# Side-chain replacements in a nanobody against a deazaflavin-dependent nitroreductase

The target is a deazaflavin-dependent nitroreductase family protein from Actinomycetes.

Target sequence: MSGPAKNAVHYLPPGRVTRVLNRVVGALTRRGLSMWGSRVLSVPGRTTGIMRSTPVNVLSLDGEQYLVAARGTTEWVRNLRAARTGRLTVGRREQWFDGIEVLDDARLPVLRAYLRRWGWEVGAYFDGVTADASDDELRVAAARHPVFRIVATDPPTAG

Starting nanobody, numbered sequentially along the chain: EVQLVESGGGLVQPGGSLRLSCAASGFEFMQYSMSWVRQAPGKGLEWIGRIGKFGITNYNPSLKSLVTISRDNSKNTLYLQMNSLRAEDTATYYCATEVGIGGILFLLYWGQGTTVTVSS

The two are predicted to dock like this:
Amino acid sequence: MSGPAKNAVHYLPPGRVTRVLNRVVGALTRRGLSMWGSRVLSVPGRTTGIMRSTPVNVLSLDGEQYLVAARGTTEWVRNLRAARTGRLTVGRREQWFDGIEVLDDARLPVLRAYLRRWGWEVGAYFDGVTADASDDELRVAAARHPVFRIVATDPPTAG
Amino acid sequence: EVQLVESGGGLVQPGGSLRLSCAASGFEFMQYSMSWVRQAPGKGLEWIGRIGKFGITNYNPSLKSLVTISRDNSKNTLYLQMNSLRAEDTATYYCATEVGIGGILFLLYWGQGTTVTVSS
């Protein structure tokens, strides 16, 4: 019975006025989504080389940027491990990056910050582990939720 | 321009099933959480449920056993599967995008709706 829709959803029924409001709020939301870290991640498929896309939330922490695999070791994780490079887009902006997997306890402050910011959205994948969890609990979660530090790079050279 | 177009409505007998579709265009569908809402004749809006951009669903508890929401990001399409339909499920069904502004969640972009009539 959990979820934000119960108490936070504001219903704007369809109509001419709603259409105008939708355009205005949509523009602000695109600006706001950029401010909240939401991006489309694209990574070359490890077998095909074809870029494959998935939504992610990019965490900024202490001057660095990170990706956290909320769903665990999915295809984008495997592809990023193999390619070590990917592309993040929001609107018309794109940024290539090198992904460096974070190991050991260096993952714990990243996971804690990630869960503090987005636990409401992804908490179901963390089996009850929250931002308030002990380091031991976060260490268990880290084994199931890979973490990458991302470093901005130039676009790859076209072949 | 953002567009949402619902389809799949129609006449169905009690006990029957329907799958509604919501085709999205004009925005990056995979970045948005989506909702289904319905409005029975003469009644207010009733939230059915939602699916997040990462695939987590939440449902109106009174409808949870009757509905399943899914999405296919490769087709920019949202789905509502309804089973064991009853006369009280007669309504216009809408899909809508969820957007967050300042911590407040809005159903921002709405389709025109598709009508489901459950009748003998």

All structures and binding effects described here are computed rather than measured.

## CDR2 and the neighbouring loops

Step 1 changes binder Phe54 to Leu in CDR2. In the starting design, the first baseline, Phe54 lies against target Pro55, Val56, Asn57, Glu121 and Val122, and its backbone hydrogen-bonds to target Tyr125. The Leu54 variant shows poorer predicted binding and is set aside. It cannot be placed reliably on the target, but a broad aromatic ring may span this strand and helix better than leucine does.

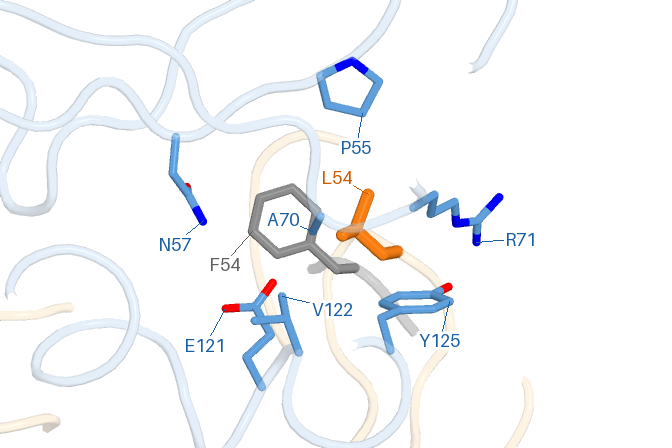
Binder Phe54 to Leu is shown with the old side chain in gray, the new one in orange, and target residues including Pro55, Val122 and Tyr125 in blue. In every panel, a dashed line is a polar contact in that particular model; the text counts only contacts that most of the models share.

Step 2 changes binder Met30 to Ile in CDR1, where methionine touches target strand residues Val40, Ser53 and Thr54. With this replacement, the modelled association seems to deteriorate, and Met30 stays. The new contacts are uncertain. Isoleucine branches close to the backbone and may, in this background, fit the strands less readily than flexible methionine.

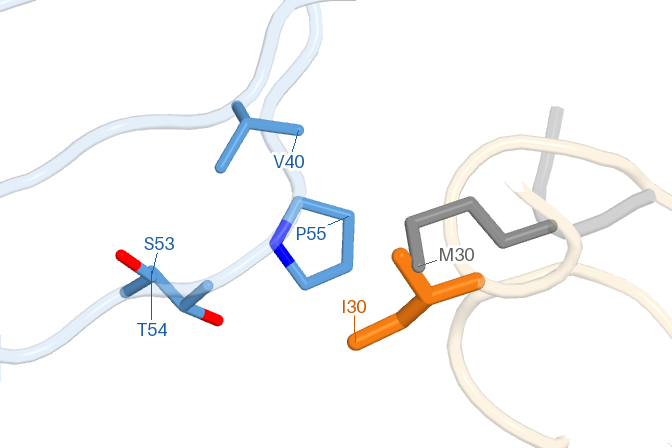
Binder Met30 to Ile is shown beside target Val40, Ser53, Thr54 and Pro55.

Step 3 makes two changes to the binder: Arg50 to Tyr in CDR2 and Leu108 to Ile in CDR3. Arg50 has no persistent target contact, while Leu108 touches target helix residues Asn22 and Val25 and hydrogen-bonds through its backbone to Asn22. The predicted outcome for binding is a decline, so neither is kept. No dependable structure results, and the two effects cannot be separated.

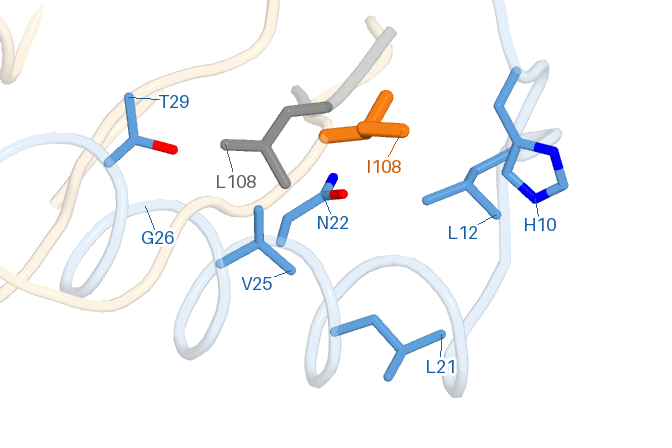
Binder Leu108 to Ile is overlaid on the baseline pose near target Asn22, Val25 and Thr29.

Step 4 changes only binder Arg50 to Ile, removing a charge that has no steady partner on the target. Under this variant, interaction is expected to be disfavoured, and the baseline stands. The pose is unresolved, and direct contacts do not explain the loss. Both variants lacking Arg50 fare worse, which may reflect an indirect role for arginine.

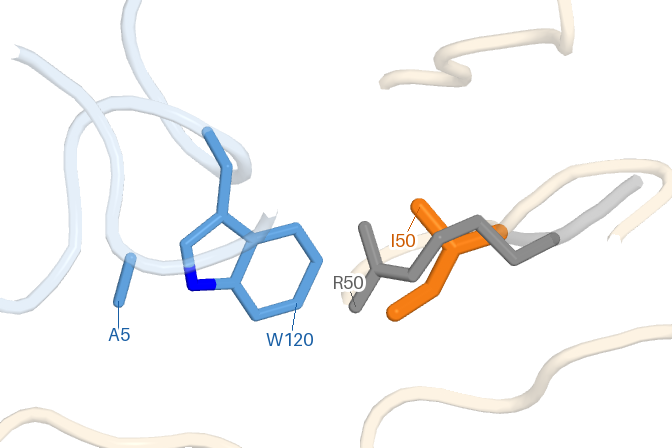
Binder Arg50 to Ile is shown with target Ala5 and Trp120.

## The CDR3 loop

Step 5 changes binder Leu107 to Pro, where leucine rests against Tyr11 in a loop near the target's N-terminus. The computed call is that binding is up, and this variant becomes the baseline. Pro107 touches target Val9 instead, and binder Leu108 gains contact with target Thr29. Proline restricts backbone rotation and may hold CDR3 in a shape that suits this surface.

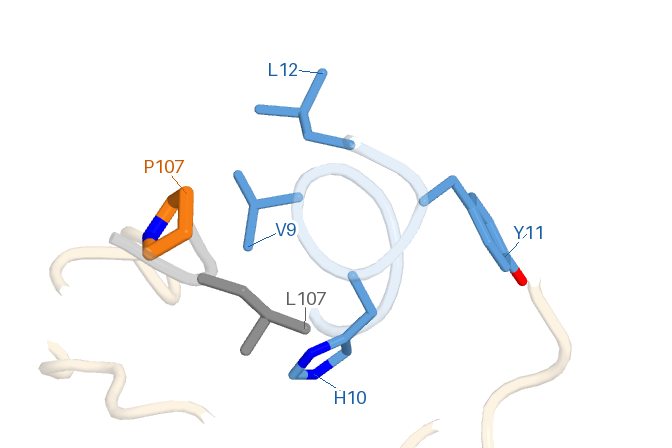
Binder Leu107 to Pro is shown beside target Val9, His10, Tyr11 and Leu12.

Step 6 changes binder Gly102 to Arg, at a position that only grazes target Trp36. The Arg102 variant shows much poorer predicted binding and is dropped. Its placement is uncertain. A long, charged side chain may be hard to accommodate here, or the loop may need backbone angles that glycine adopts most easily.

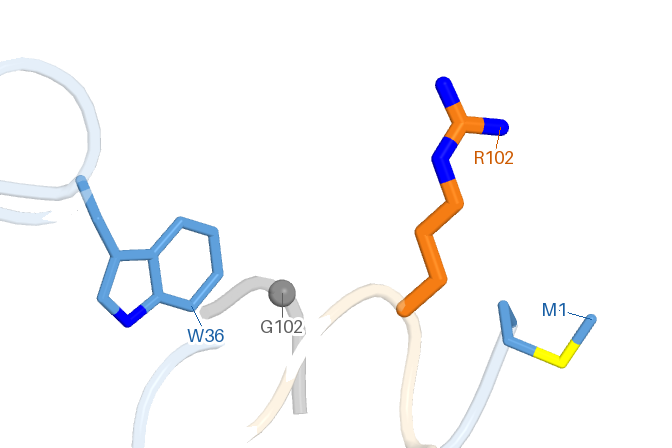
Binder Gly102 to Arg is overlaid on the baseline pose with target Met1 and Trp36.

## The target strands and the helix around Val122

Step 7 changes binder Met30 to Ser. In the current baseline, methionine covers target Val40, Ser53, Thr54 and Pro55. With serine, the modelled association seems to deteriorate sharply, and Met30 is retained. No reliable pose emerges, but a short, polar side chain probably leaves much of this patch uncovered.

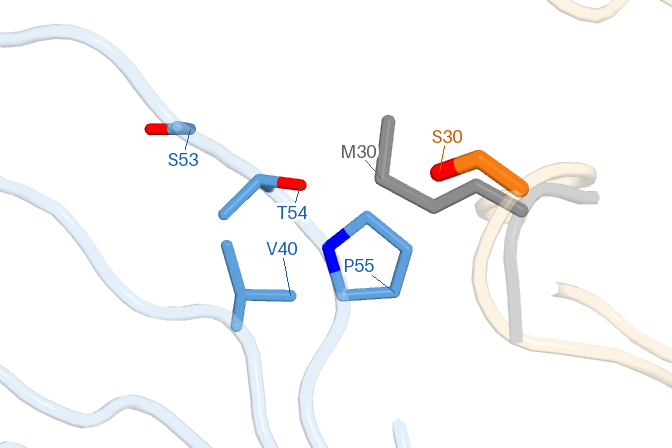
Binder Met30 to Ser is shown beside target Val40, Ser53, Thr54 and Pro55.

Step 8 makes one change to the binder: Phe54 to Met. The ring still sits between target residues Pro55 to Asn57 on one side and Glu121 and Val122 on the other. The predicted outcome for binding is a large decline, and Phe54 stays. The new contacts are unresolved. Since leucine also falls short, hydrophobicity alone appears insufficient without the ring's size and flat shape.

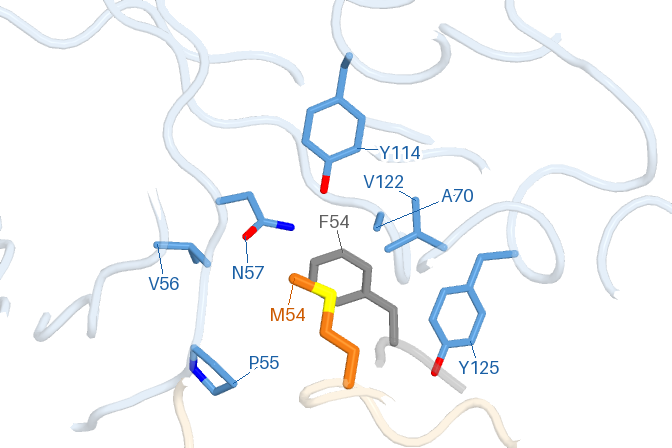
Binder Phe54 to Met is shown among target Pro55, Val56, Asn57, Val122 and Tyr125.

Step 9 combines binder Gln31 to Tyr in CDR1 with Lys53 to Asn in CDR2. Gln31 touches target Val40, while Lys53 hydrogen-bonds to target Ser38 and Asn57 and lies against Pro55 and Glu121. Under this variant, interaction is expected to be strongly disfavoured, and both replacements are discarded. The complex is poorly defined. Asparagine lacks lysine's reach and its positive charge near target Glu121, though crowding by tyrosine could also be responsible.

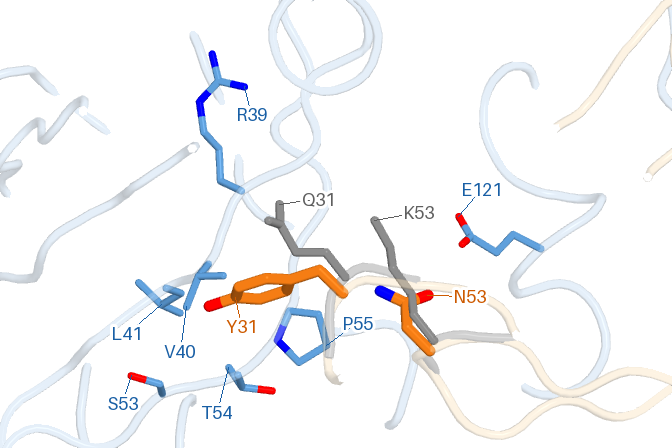
Binder Gln31 to Tyr and Lys53 to Asn are overlaid on the baseline pose near target Val40, Pro55 and Glu121.

Step 10 pairs binder Met30 to Ile with Ile56 to Leu in CDR2. Met30 covers its strand patch, and Ile56 contacts target helix residues Val122, Ala124 and Tyr125. The computed call is that binding is roughly flat, leaving the baseline unchanged.

Leu56 keeps the helix contacts, whereas Ile30 reaches only target Thr54 and Pro55. Binder Ser35 and Glu98 gain hydrogen bonds to target Tyr11, and binder Glu28 loses contact with target Val40. These shifts may offset one another. Ile30 is tolerated better than in step 2, but either Pro107 or Leu56 could account for that.

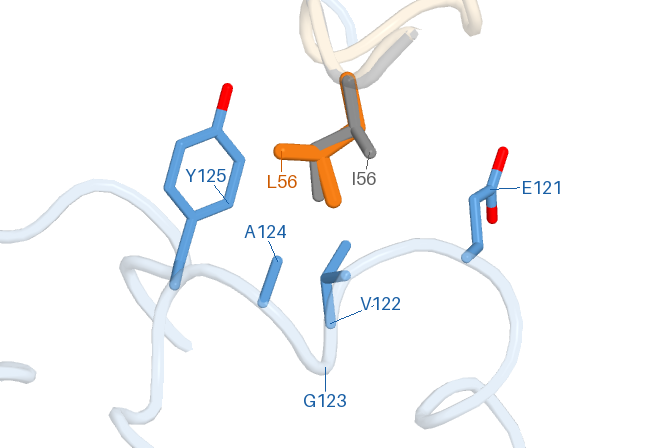
Binder Ile56 to Leu is shown beside target Val122, Ala124 and Tyr125.

Step 11 changes binder Ile56 to Gly and returns Pro107 to Leu. The old residues touch the target's Val122 helix and Val9, respectively. This variant shows much poorer predicted binding and is not carried forward. It has no trustworthy pose. Undoing step 5 probably contributes, as may removing the side chain that covers the helix, but their shares are unknown.

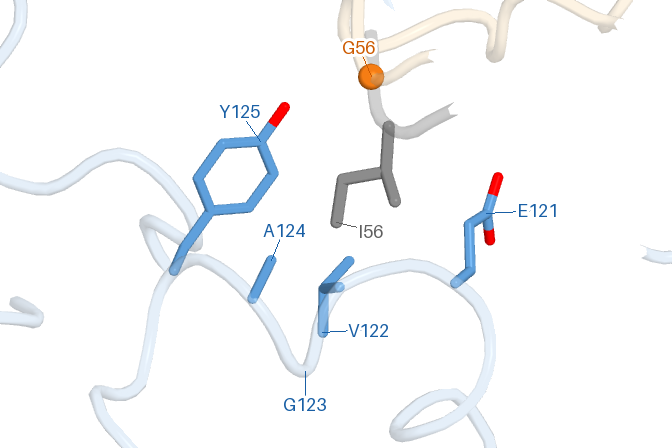
Binder Ile56 to Gly is shown beside target Val122, Ala124 and Tyr125.

Step 12 combines binder Phe54 to Val with Glu98 to Ser in CDR3. Phe54 bridges the target's Pro55 strand and Val122 helix, while Glu98 has no lasting target contact. With these replacements, the modelled association seems to deteriorate greatly, and the baseline stands. The new contacts cannot be assigned. Valine's small size fits the earlier losses at position 54, although an effect of Ser98 cannot be excluded.

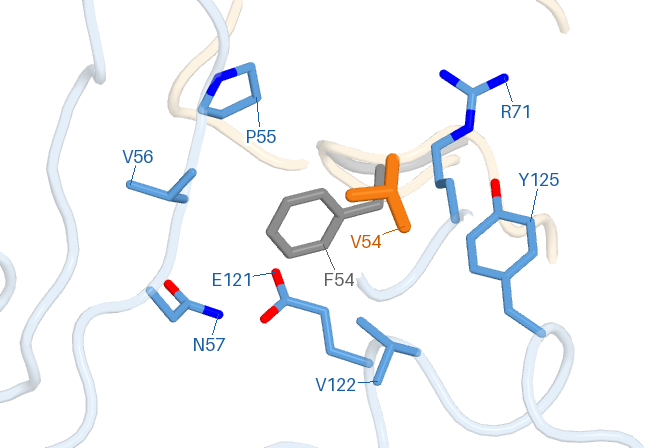
Binder Phe54 to Val is overlaid on the baseline pose among target Pro55, Asn57, Val122 and Tyr125.

## CDR3 and the flanking CDR1 and CDR2 contacts

Step 13 makes two changes to the binder's CDR3: Glu98 to Leu and Leu105 to Phe. Glu98 lacks a steady target partner, and Leu105 rests against target Trp120. The predicted outcome for binding is a steep decline, so neither is kept. Without a dependable structure, the cause remains open: the larger ring may crowd target Trp120, or losing the glutamate may disturb the loop.

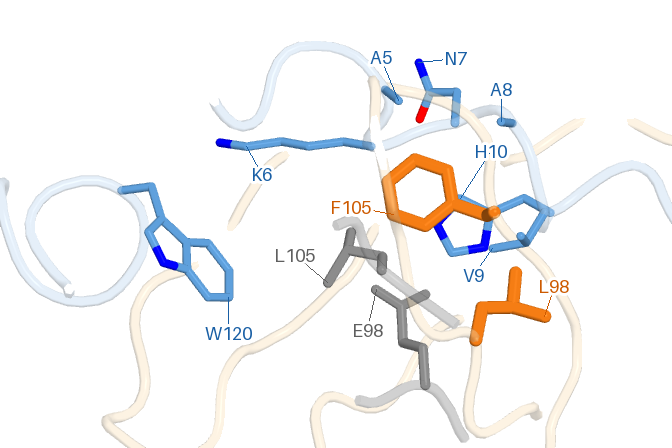
Binder Glu98 to Leu and Leu105 to Phe are overlaid on the baseline pose with target Val9, His10 and Trp120.

Step 14 pairs binder Gly55 to Asp in CDR2 with Leu108 to Phe. Gly55 only brushes target Tyr125, and Leu108 touches target Thr29. Under this variant, interaction is expected to be favoured, and both replacements join Pro107 in the baseline.

Asp55 forms a salt bridge with target loop residue Arg71, and Phe108 spreads over target Val25, Gly26 and Thr29. Binder framework residue Leu45 loses contact with target Tyr11. Charge pairing and broader packing are both plausible benefits, and this step does not distinguish them.

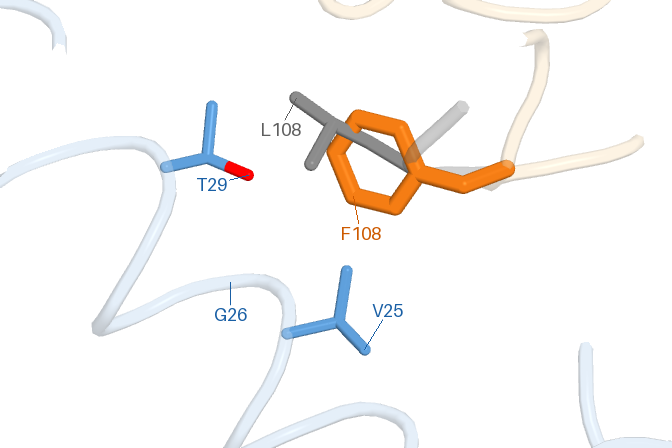
Binder Leu108 to Phe is shown beside target Val25, Gly26 and Thr29.

Step 15 changes binder Gln31 to Leu. In this baseline, glutamine hydrogen-bonds to target Ser38 and touches Val40. The computed call is that binding is up, and Leu31 enters the baseline.

Leucine lies across target Ser38, Arg39, Val40 and Pro55, suggesting that nonpolar coverage of these strands outweighs the lost hydrogen bond. Binder Glu28 moves from target Val40 to Val90 and hydrogen-bonds to the backbone of target Gly91. Binder Leu45 regains target Tyr11, while binder Val99 and Phe108 lose contact with target Thr29.

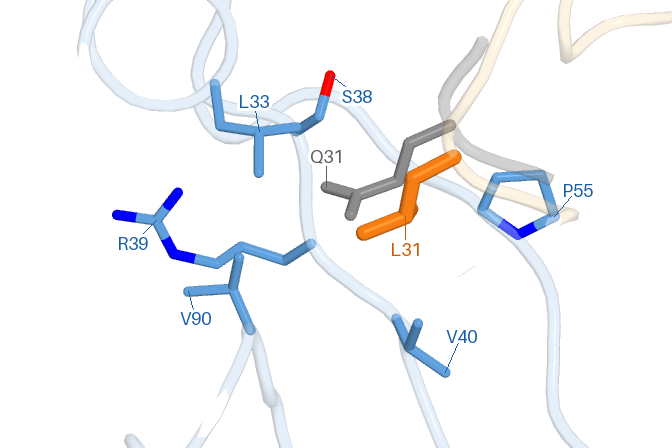
Binder Gln31 to Leu is shown among target Ser38, Arg39, Val40 and Pro55.

Step 16 changes binder Phe108 to Gly, removing a ring that now contacts only target Val25. The Gly108 variant shows essentially unchanged predicted binding, and the baseline keeps Phe108. Glycine makes only marginal contact with target Asn22 and Val25. Binder Val99 and Tyr109 pick up target Thr29 and Gly26, respectively, while binder Leu45 and Trp47 lose target Tyr11 and Val9.

The ring appears dispensable, perhaps because its neighbours compensate. This points toward Asp55 as the source of the gain in step 14, although that replacement is never tested alone.

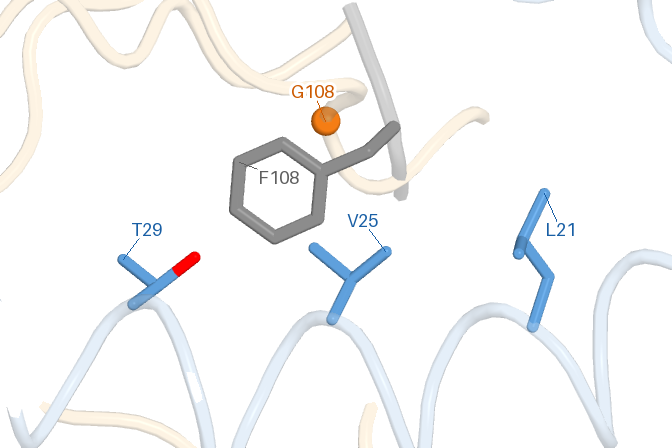
Binder Phe108 to Gly is shown beside target Leu21, Val25 and Thr29.

## The interface as a whole

The best design is that of step 15, carrying Gln31 to Leu, Gly55 to Asp, Leu107 to Pro and Leu108 to Phe. Its predicted binding is far better than that of the starting nanobody, and its interface is modelled with moderate confidence.

Final sequence: EVQLVESGGGLVQPGGSLRLSCAASGFEFMLYSMSWVRQAPGKGLEWIGRIGKFDITNYNPSLKSLVTISRDNSKNTLYLQMNSLRAEDTATYYCATEVGIGGILFPFYWGQGTTVTVSS

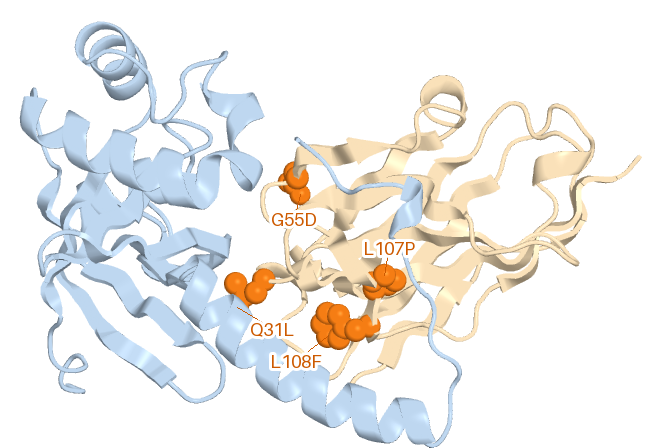
The whole final complex is shown with the target in pale blue, the binder in pale orange, and side chains that differ from the start as orange spheres.

The predictions favour a binder that covers the target strands around Val40 and Pro55 with nonpolar CDR1 side chains, namely a long, flexible Met30 and an aliphatic Leu31. In CDR2, they favour aromatic Phe54 between strand and helix, and isoleucine, or possibly leucine, at position 56 against target Val122, Ala124 and Tyr125. Complementary charges flank the ring in the best model, with binder Lys53 paired to target Glu121 and binder Asp55 to target Arg71, although neither contribution is isolated. In CDR3, proline is preferred at position 107 beside target Val9, whereas position 108 appears not to need a large side chain.

The predictions argue against nonaromatic replacements for binder Phe54, a small polar residue at position 30, and arginine in place of Gly102. They also favour keeping binder Arg50, even though it makes no steady contact with the target.